Comparing antibody variants against an RNA-binding protein

The target is an RNA-binding protein, or possibly one domain of it: MGDLWLGNIDEDTTDDEIREFLCKYGFPSFDSIKRVPGTGERPAAVVTFDSVEPHVLRRFQPRLHNMLWKDRKLVVQVMPERHEH

The starting antibody Fv, with its heavy chain (HC) and light chain (LC) each numbered sequentially: VH: EVQLVQSGAEVKKPGASVKVSCKASGYTFSETIIHWVRQAPGQGLEWIGGIIFGISTAYYRRKFQGRVTMTADTSTSTVYMELSSLRSEDTAVYYCARTLYFKDYFDYWGQGTLVTVSS VL: DVQVTQSPSSLSASVGDRVTITCRSSESLTSSSGKNYLSWYLHKPGKAPQLLIYEASNRASGVPDRFSGSGSGTDFTLTISSLQPEDFATYYCQQQLDDPYTFGQGTKVEIK

Co-folded model of the target and the binder:
Amino acid sequence: MGDLWLGNIDEDTTDDEIREFLCKYGFPSFDSIKRVPGTGERPAAVVTFDSVEPHVLRRFQPRLHNMLWKDRKLVVQVMPERHEH
Amino acid sequence: EVQLVQSGAEVKKPGASVKVSCKASGYTFSETIIHWVRQAPGQGLEWIGGIIFGISTAYYRRKFQGRVTMTADTSTSTVYMELSSLRSEDTAVYYCARTLYFKDYFDYWGQGTLVTVSS
Amino acid sequence: DVQVTQSPSSLSASVGDRVTITCRSSESLTSSSGKNYLSWYLHKPGKAPQLLIYEASNRASGVPDRFSGSGSGTDFTLTISSLQPEDFATYYCQQQLDDPYTFGQGTKVEIK
């Protein structure tokens, strides 16, 4: 199971918009999403892929990080693996 | 300015649990992960896991899965690590450390908390 | 698990000496974008560890110029160009490319 941090996402961007964007760039549909409160001017979310390991997510991270999406530069970070499966 | 201040030393018996705190100050913590690292006597540093402070999502090293729980209290800017079913090999100094802006390194560390497990 | 191994495990040196410590990884720590997931820390007994070098070669804020890092792929080096009295400590490399995040076994630098 792998988690992806997506920073600098407009708070008005919907979960479906995030899903469609990631799918457009080759990710499977994420299994869950959490919005991170208190991020100030840089709203963020953590998306979870139950069947994708972090090392796989790292292959895509450089393609997305600093990409301009909806007039904002994305911050993309791969999180450590969760072992709760 | 940035500080991570940990709770004091603990002495425990095998089979008990310990809960160590790490209070953060001097920075905006919502975009950070607080990690825990330990050092047993005469040994090197060992990563235990980490927690995303703002959403309380925790990541545990497989070795500790099932024995460790990390929680956060945003109202007091404090994270906790609880280690259960203690054994003598869990005797160590436990450090909290942060990752700034989801960087891949620990820039500030707490002072350490000695946990001694003895019969 | 990605393992990192330091060499030497210990060394003795005098103030003013040039010190070189190596860190070898079981897997490449360099991403396709060229980022190196390798950091160096200094640790003294009774004190918190201190970040020295991040991303293989960047000095952390407040770290003296005598500390430098280099390398990529699987081979990395920490160099102390002129050892000072405060530099006698244990040095650790760490990878954060993949979990579990692993440290080298440490290199103890002692006064000769």

All structures and binding outcomes here are computed predictions, with no measurements behind them.

Variant 1. The edit is LC Asp99Lys, in CDR-L3. The aspartate rests against target Pro80 and Glu81 and hydrogen-bonds to the Glu81 backbone, despite their like charges. The short version for this edit: likely much worse binding, so the start remains the working design. The lysine cannot be placed reliably. The aspartate's contacts seem to be worth more than a positive charge beside target Glu81.

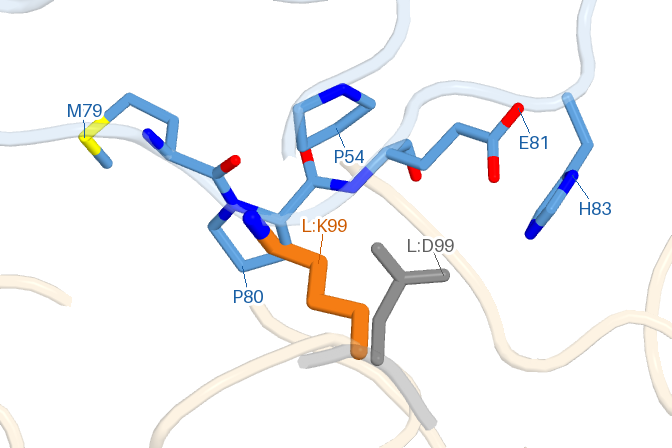
LC Asp99Lys overlaid on the earlier pose near target Pro80 and Glu81, with the old side chain gray, the new one orange and target residues blue. In every panel, a dashed line is a polar contact in that particular model; the text follows the consensus of the predictions, so the two can differ.

Variant 2. HC Ile52Leu in CDR-H2 is paired with LC Tyr101Val in CDR-L3. The isoleucine lies against target Trp5 and Met79, and the tyrosine against target Pro80. The pair appears highly detrimental to predicted binding and is dropped. No trustworthy bound structure emerges. Shifting a branch point and removing a ring could each loosen hydrophobic packing, but their effects cannot be separated.

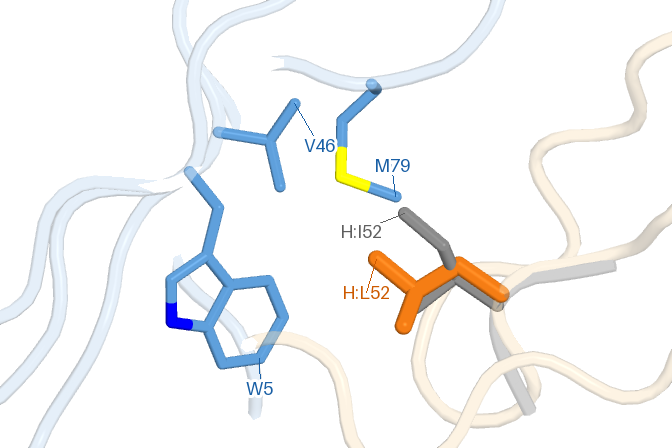
HC Ile52Leu overlaid on the earlier pose, with target Trp5, Val46 and Met79.

Variant 3. LC Asp98Asn and LC Tyr101Arg alter two CDR-L3 contacts, a salt bridge to target Arg58 and a ring against target Pro80. With these edits, the complex is expected to form less readily, so neither is kept. The new contacts are uncertain. Neutralizing the aspartate would sacrifice the salt bridge, and arginine may be a poor partner for a nonpolar proline.

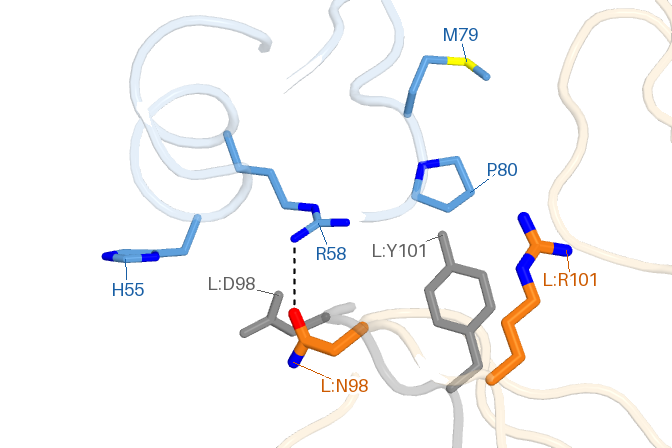
LC Asp98Asn and LC Tyr101Arg, with target Arg58, Met79 and Pro80.

Variant 4. HC Ala58Phe in CDR-H2 and LC Ser33Tyr in CDR-L1 enlarge residues that only graze target Arg82 and Pro62, respectively. In short, binding is likely much worse, and the working design stands. The model settles on no dependable arrangement. Perhaps at least one site lacks room for a ring, since light contact need not mean empty space.

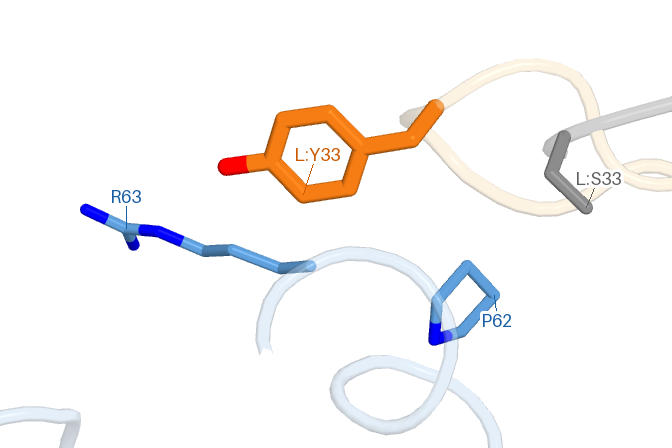
LC Ser33Tyr, with target Pro62 and Arg63.

Variant 5. HC Ile55Met changes a CDR-H2 residue nestled against target Lys34, Val36 and Val46. The edit appears severely detrimental to modelled binding and is set aside. Where the methionine would sit is unclear. Both residues are hydrophobic, so this patch of target strands probably prefers isoleucine's compact, branched shape to a longer, more flexible chain.

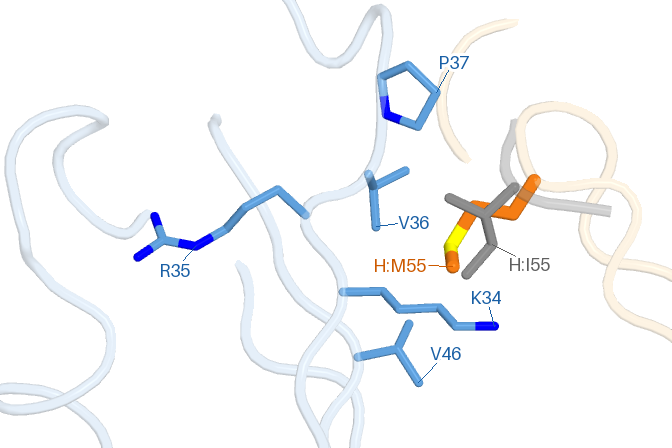
HC Ile55Met, with target Lys34, Val36 and Val46.

Variant 6. HC Ser30Gly in CDR-H1 accompanies HC Phe102Asn in CDR-H3. The serine touches target Gly38 and hydrogen-bonds to its backbone, while the phenylalanine's backbone bonds to target Gln77. If the binder takes both edits, its complex is predicted to form about as readily, and the working design is unchanged. The glycine just brushes target Trp5, Val36 and Gly38. The asparagine meets target Val75 and keeps the Gln77 bond, which needs no particular side chain and may explain the tolerance.

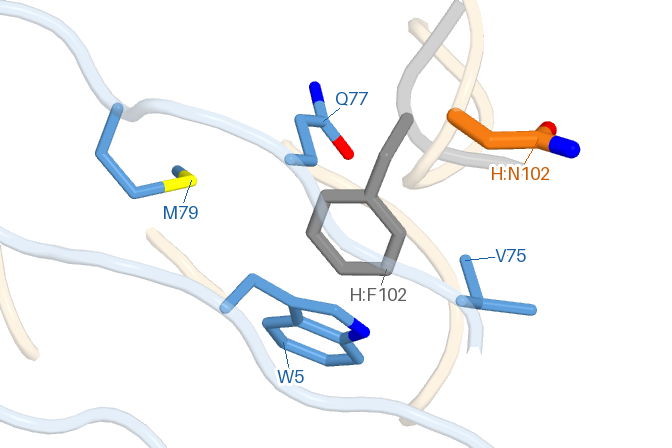
HC Phe102Asn, with target Val75 and Gln77.

Variant 7. HC Glu31Tyr replaces a CDR-H1 glutamate that leans on target Thr39. The short version: likely far worse binding, and the edit is dropped. With no reliable model of the complex, contacts cannot explain the loss, though a bulky, rigid ring may fit poorly beside this target loop.

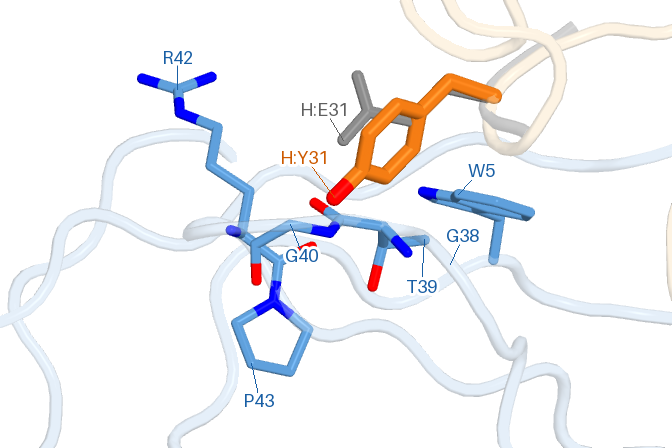
HC Glu31Tyr overlaid on the earlier pose, with target Trp5, Thr39 and Arg42.

Variant 8. HC Ser30Gly and HC Glu31Gln change the CDR-H1 neighbours that contact target Gly38 and Thr39. Together they appear beneficial to predicted binding, and both enter the working design. The glycine has no lasting contact, but the glutamine lies against target Trp5 and hydrogen-bonds to the backbone of target Arg42. A neutral amide plausibly suits this spot better than a charge, although the glycine may also help the loop adjust.

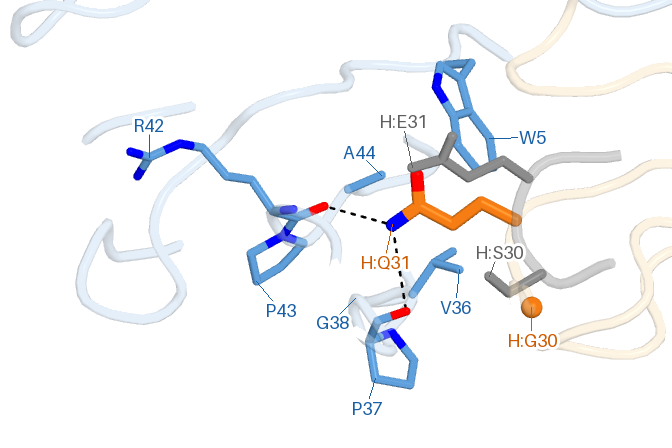
HC Glu31Gln and HC Ser30Gly, with target Trp5, Gly38 and Arg42.

Variant 9. HC Phe102Tyr and HC Asp104Leu both fall in CDR-H3. In the current working design, the phenylalanine only skims target Gln77 and the aspartate has no persistent partner. With both edits, the complex is expected to form more readily, and they are carried forward. The tyrosine settles against target His65 and Val75, the leucine against target Gln77, and HC Thr28 now reaches target Thr39. Broader packing probably accounts for the gain, though neither edit can be credited alone.

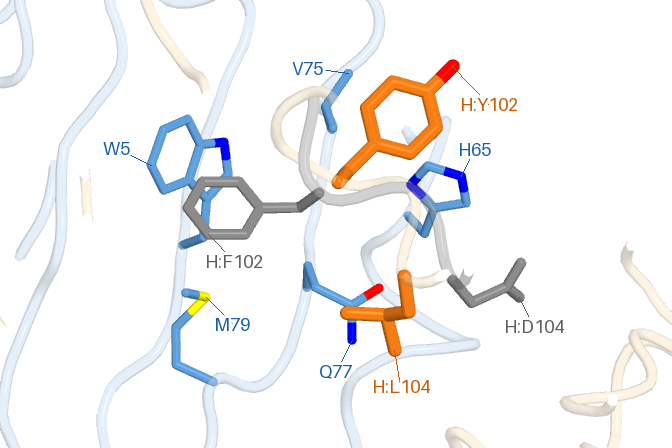
HC Phe102Tyr and HC Asp104Leu, with target His65, Val75 and Gln77.

Variant 10. HC Gln31Asn is combined with LC Asp99Arg. The CDR-H1 glutamine touches target Trp5 and Val36 and bonds to the Arg42 backbone, while the CDR-L3 aspartate engages target Pro80 and Glu81. In brief, binding is likely much worse, so neither is kept. No credible pose results. The shorter amide may fall short of its partner, and arginine repeats the positive charge of variant 1, so either could be responsible.

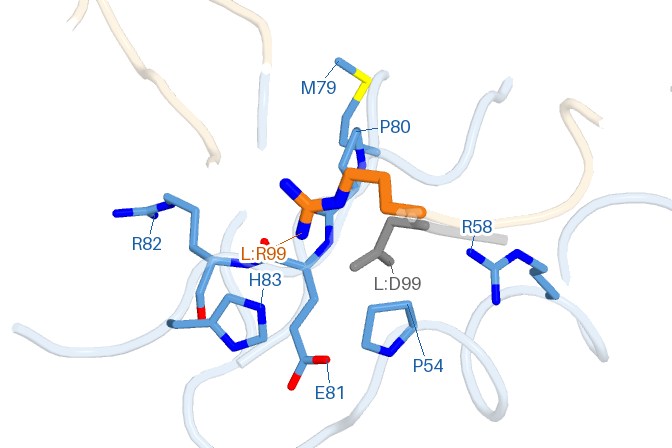
LC Asp99Arg overlaid on the earlier pose, with target Arg58, Pro80 and Glu81.

Variant 11. LC Tyr101Met changes only the CDR-L3 ring that rests on target Pro80. It appears strongly detrimental to computed binding, and the tyrosine stays. Methionine makes no stable target contact, and a new hydrogen bond from HC Gln31 to the backbone of target Pro37 does not compensate. Aromatic rings pack well against proline, and losing that pairing would also fit variants 2 and 3.

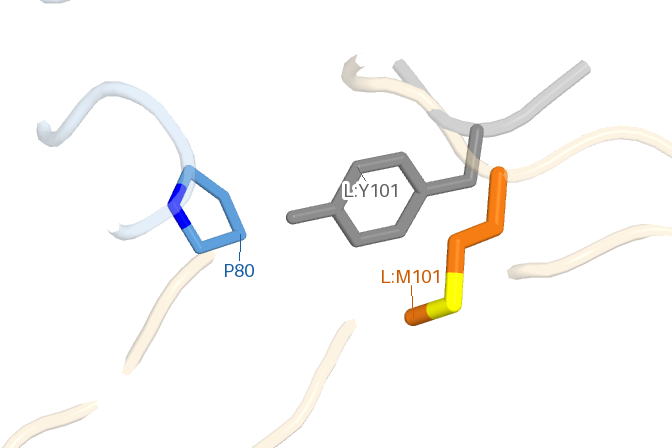
LC Tyr101Met, with target Pro80.

Variant 12. HC Gln31Leu replaces the CDR-H1 amide that contacts target Trp5, Val36 and the Arg42 backbone. If the binder undergoes this edit, its complex is predicted to form less readily, so glutamine is retained. Leucine touches target Val36 and Arg42 but loses the hydrogen bond and the Trp5 contact. Those losses seem to outweigh a new salt bridge between HC Arg62 and target Glu81.

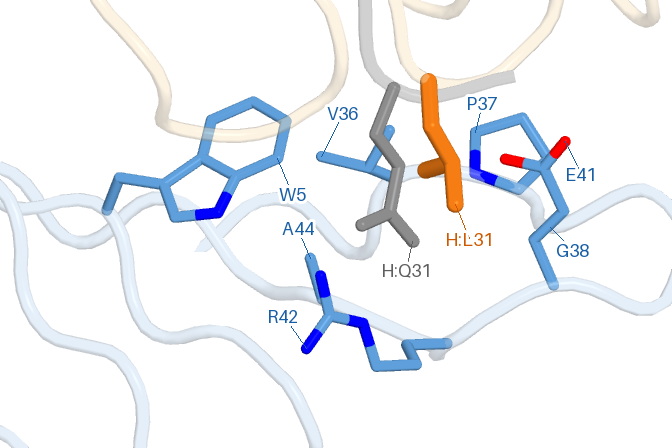
HC Gln31Leu, with target Trp5, Val36 and Arg42.

Variant 13. HC Tyr101Gly removes a CDR-H3 ring that lies against target Trp5. The short version for this edit: likely better binding, and it joins the working design. Glycine hardly reaches Trp5, while LC Leu97 gains packing against target Arg58. The local contacts do not explain the improvement. Less bulk or a more flexible loop may let the rest of the interface seat better.

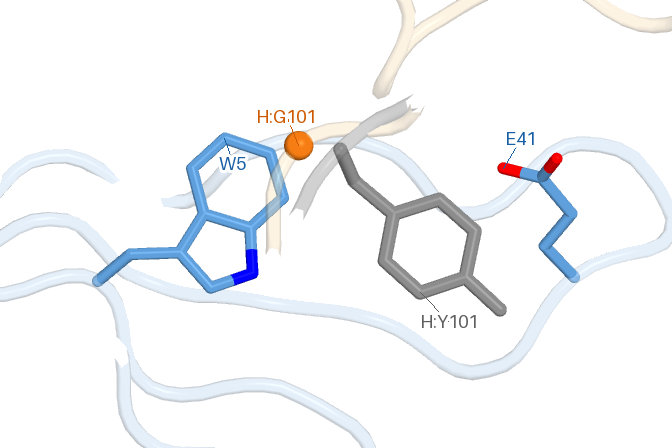
HC Tyr101Gly, with target Trp5 and Glu41.

Variant 14. LC Asp99Ser and LC Tyr101Ile change two CDR-L3 residues that touch target Pro80, the aspartate also bonding to the backbone of target Glu81. The combination appears very detrimental to predicted binding and is discarded. Serine keeps only the Pro80 contact, isoleucine finds no consistent partner, and LC Leu97 loses its packing against target Arg58. Given variant 11, losing the ring may be enough, so the serine's share is unknown.

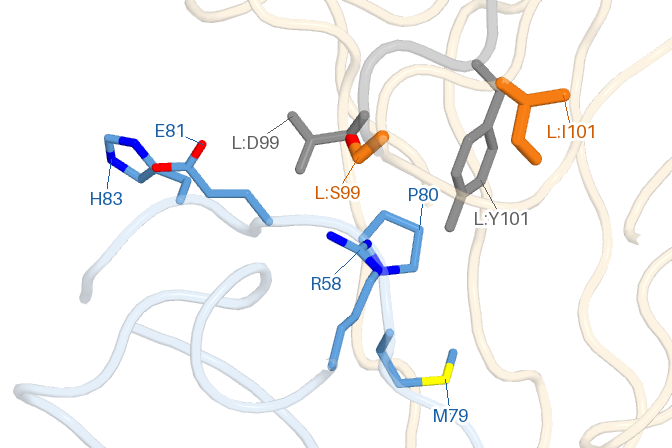
LC Asp99Ser and LC Tyr101Ile, with target Arg58, Pro80 and Glu81.

Variant 15. LC Ser31Asp alters a CDR-L1 residue in faint contact with target Pro62. With this edit, the complex is expected to form more readily, and the working design takes it up. The aspartate now packs against Pro62. Elsewhere, HC Tyr102 regains contact with target His65, while LC Leu97 stops packing against target Arg58. The larger side chain may fit more closely, and its charge may suit a helix bearing Arg58, though it forms no modelled salt bridge.

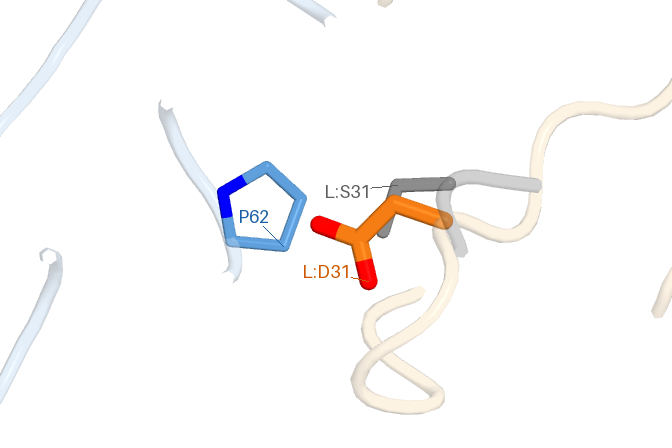
LC Ser31Asp, with target Pro62.

Variant 16. HC Ile33Pro in CDR-H1 comes with HC Tyr102Asn in CDR-H3. The isoleucine grazes target Met79, and the tyrosine covers target His65, Val75 and Gln77. Put briefly, binding is likely far worse, and both are dropped. Proline holds no contact, and asparagine retains only Val75. HC Gln31 trades target Val36 and Ala44 for Gly38, HC Thr28 meets target Thr39, and HC Arg62 leaves target His83. These scattered changes suggest a shifted interface, to which either edit could contribute.

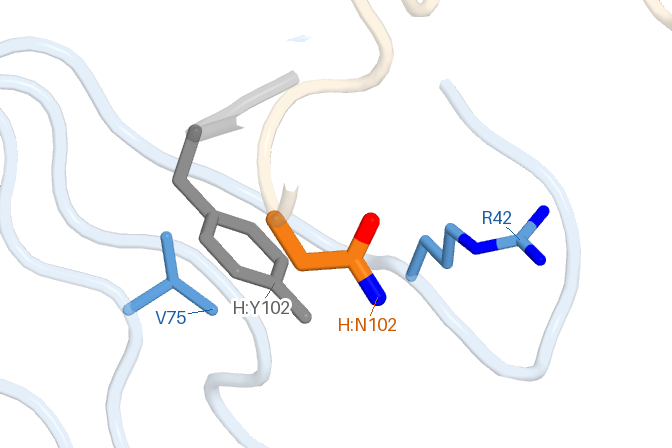
HC Tyr102Asn with target Arg42 and Val75, the old binder overlaid on the new pose.

Variant 17. HC Ile33Pro is made alone, at the CDR-H1 position that lightly touches target Met79. It appears highly detrimental to modelled binding and is not kept. Proline again holds no contact. HC Gln31 loses target Ala44, HC Arg62 loses target His83, and LC Asp99 loses a salt bridge to target Arg58. New contacts of HC Thr28 with target Thr39 and HC Tyr102 with target Trp5 do not make up for this. Proline restricts the backbone and lacks an amide hydrogen, so it probably distorts the support for other contacts.

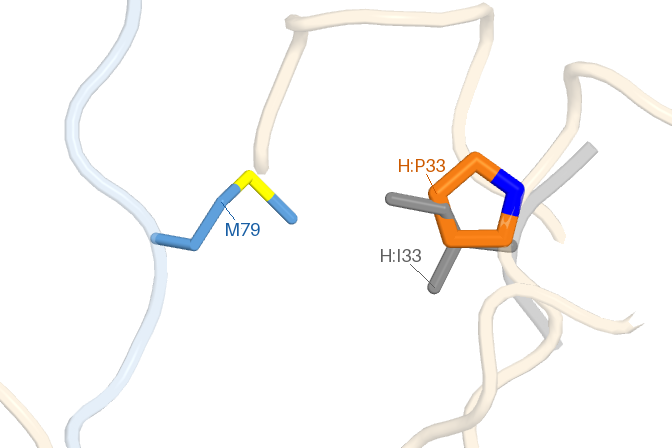
HC Ile33Pro, with target Met79.

The best design overall is variant 15, predicted to bind far better than the start, with a confidently modelled interface. It carries HC Ser30Gly, Glu31Gln, Tyr101Gly, Phe102Tyr and Asp104Leu, together with LC Ser31Asp.

Its sequence: VH: EVQLVQSGAEVKKPGASVKVSCKASGYTFGQTIIHWVRQAPGQGLEWIGGIIFGISTAYYRRKFQGRVTMTADTSTSTVYMELSSLRSEDTAVYYCARTLGYKLYFDYWGQGTLVTVSS VL: DVQVTQSPSSLSASVGDRVTITCRSSESLTDSSGKNYLSWYLHKPGKAPQLLIYEASNRASGVPDRFSGSGSGTDFTLTISSLQPEDFATYYCQQQLDDPYTFGQGTKVEIK

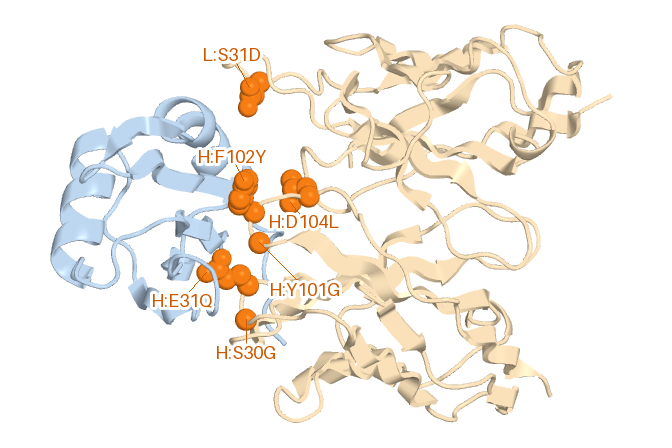
The whole final complex, with the target pale blue, the binder pale orange and side chains that differ from the start as orange spheres.

Against this target, the predictions favor closely fitted hydrophobic side chains on the strands and adjoining loop: HC Ile52 on target Trp5 and Met79, and HC Ile55 on target Lys34, Val36 and Val46. They favor glutamine at HC 31, reaching the backbone of target Arg42, with glycine beside it. In CDR-H3 they prefer glycine at HC 101, with HC Tyr102 and Leu104 together covering target His65, Val75 and Gln77.

Target Pro80 is best served by aromatic rings, namely LC Tyr101 alongside the unedited HC Trp47 and Tyr59. Acidic residues are favored along the target helix, with LC Asp98 and Asp99 at Arg58 and LC Asp31 at Pro62. Hydrogen bonds from HC Thr57, HC Tyr59 and LC Tyr37 to target Lys34, Asp3 and Gln61, respectively, also appear in the model, though no variant tests them.

The predictions argue against a positive charge at LC 99, losing the ring at LC 101, methionine at HC 55, tyrosine or leucine at HC 31, proline at HC 33, and adding rings at HC 58 and LC 33 together.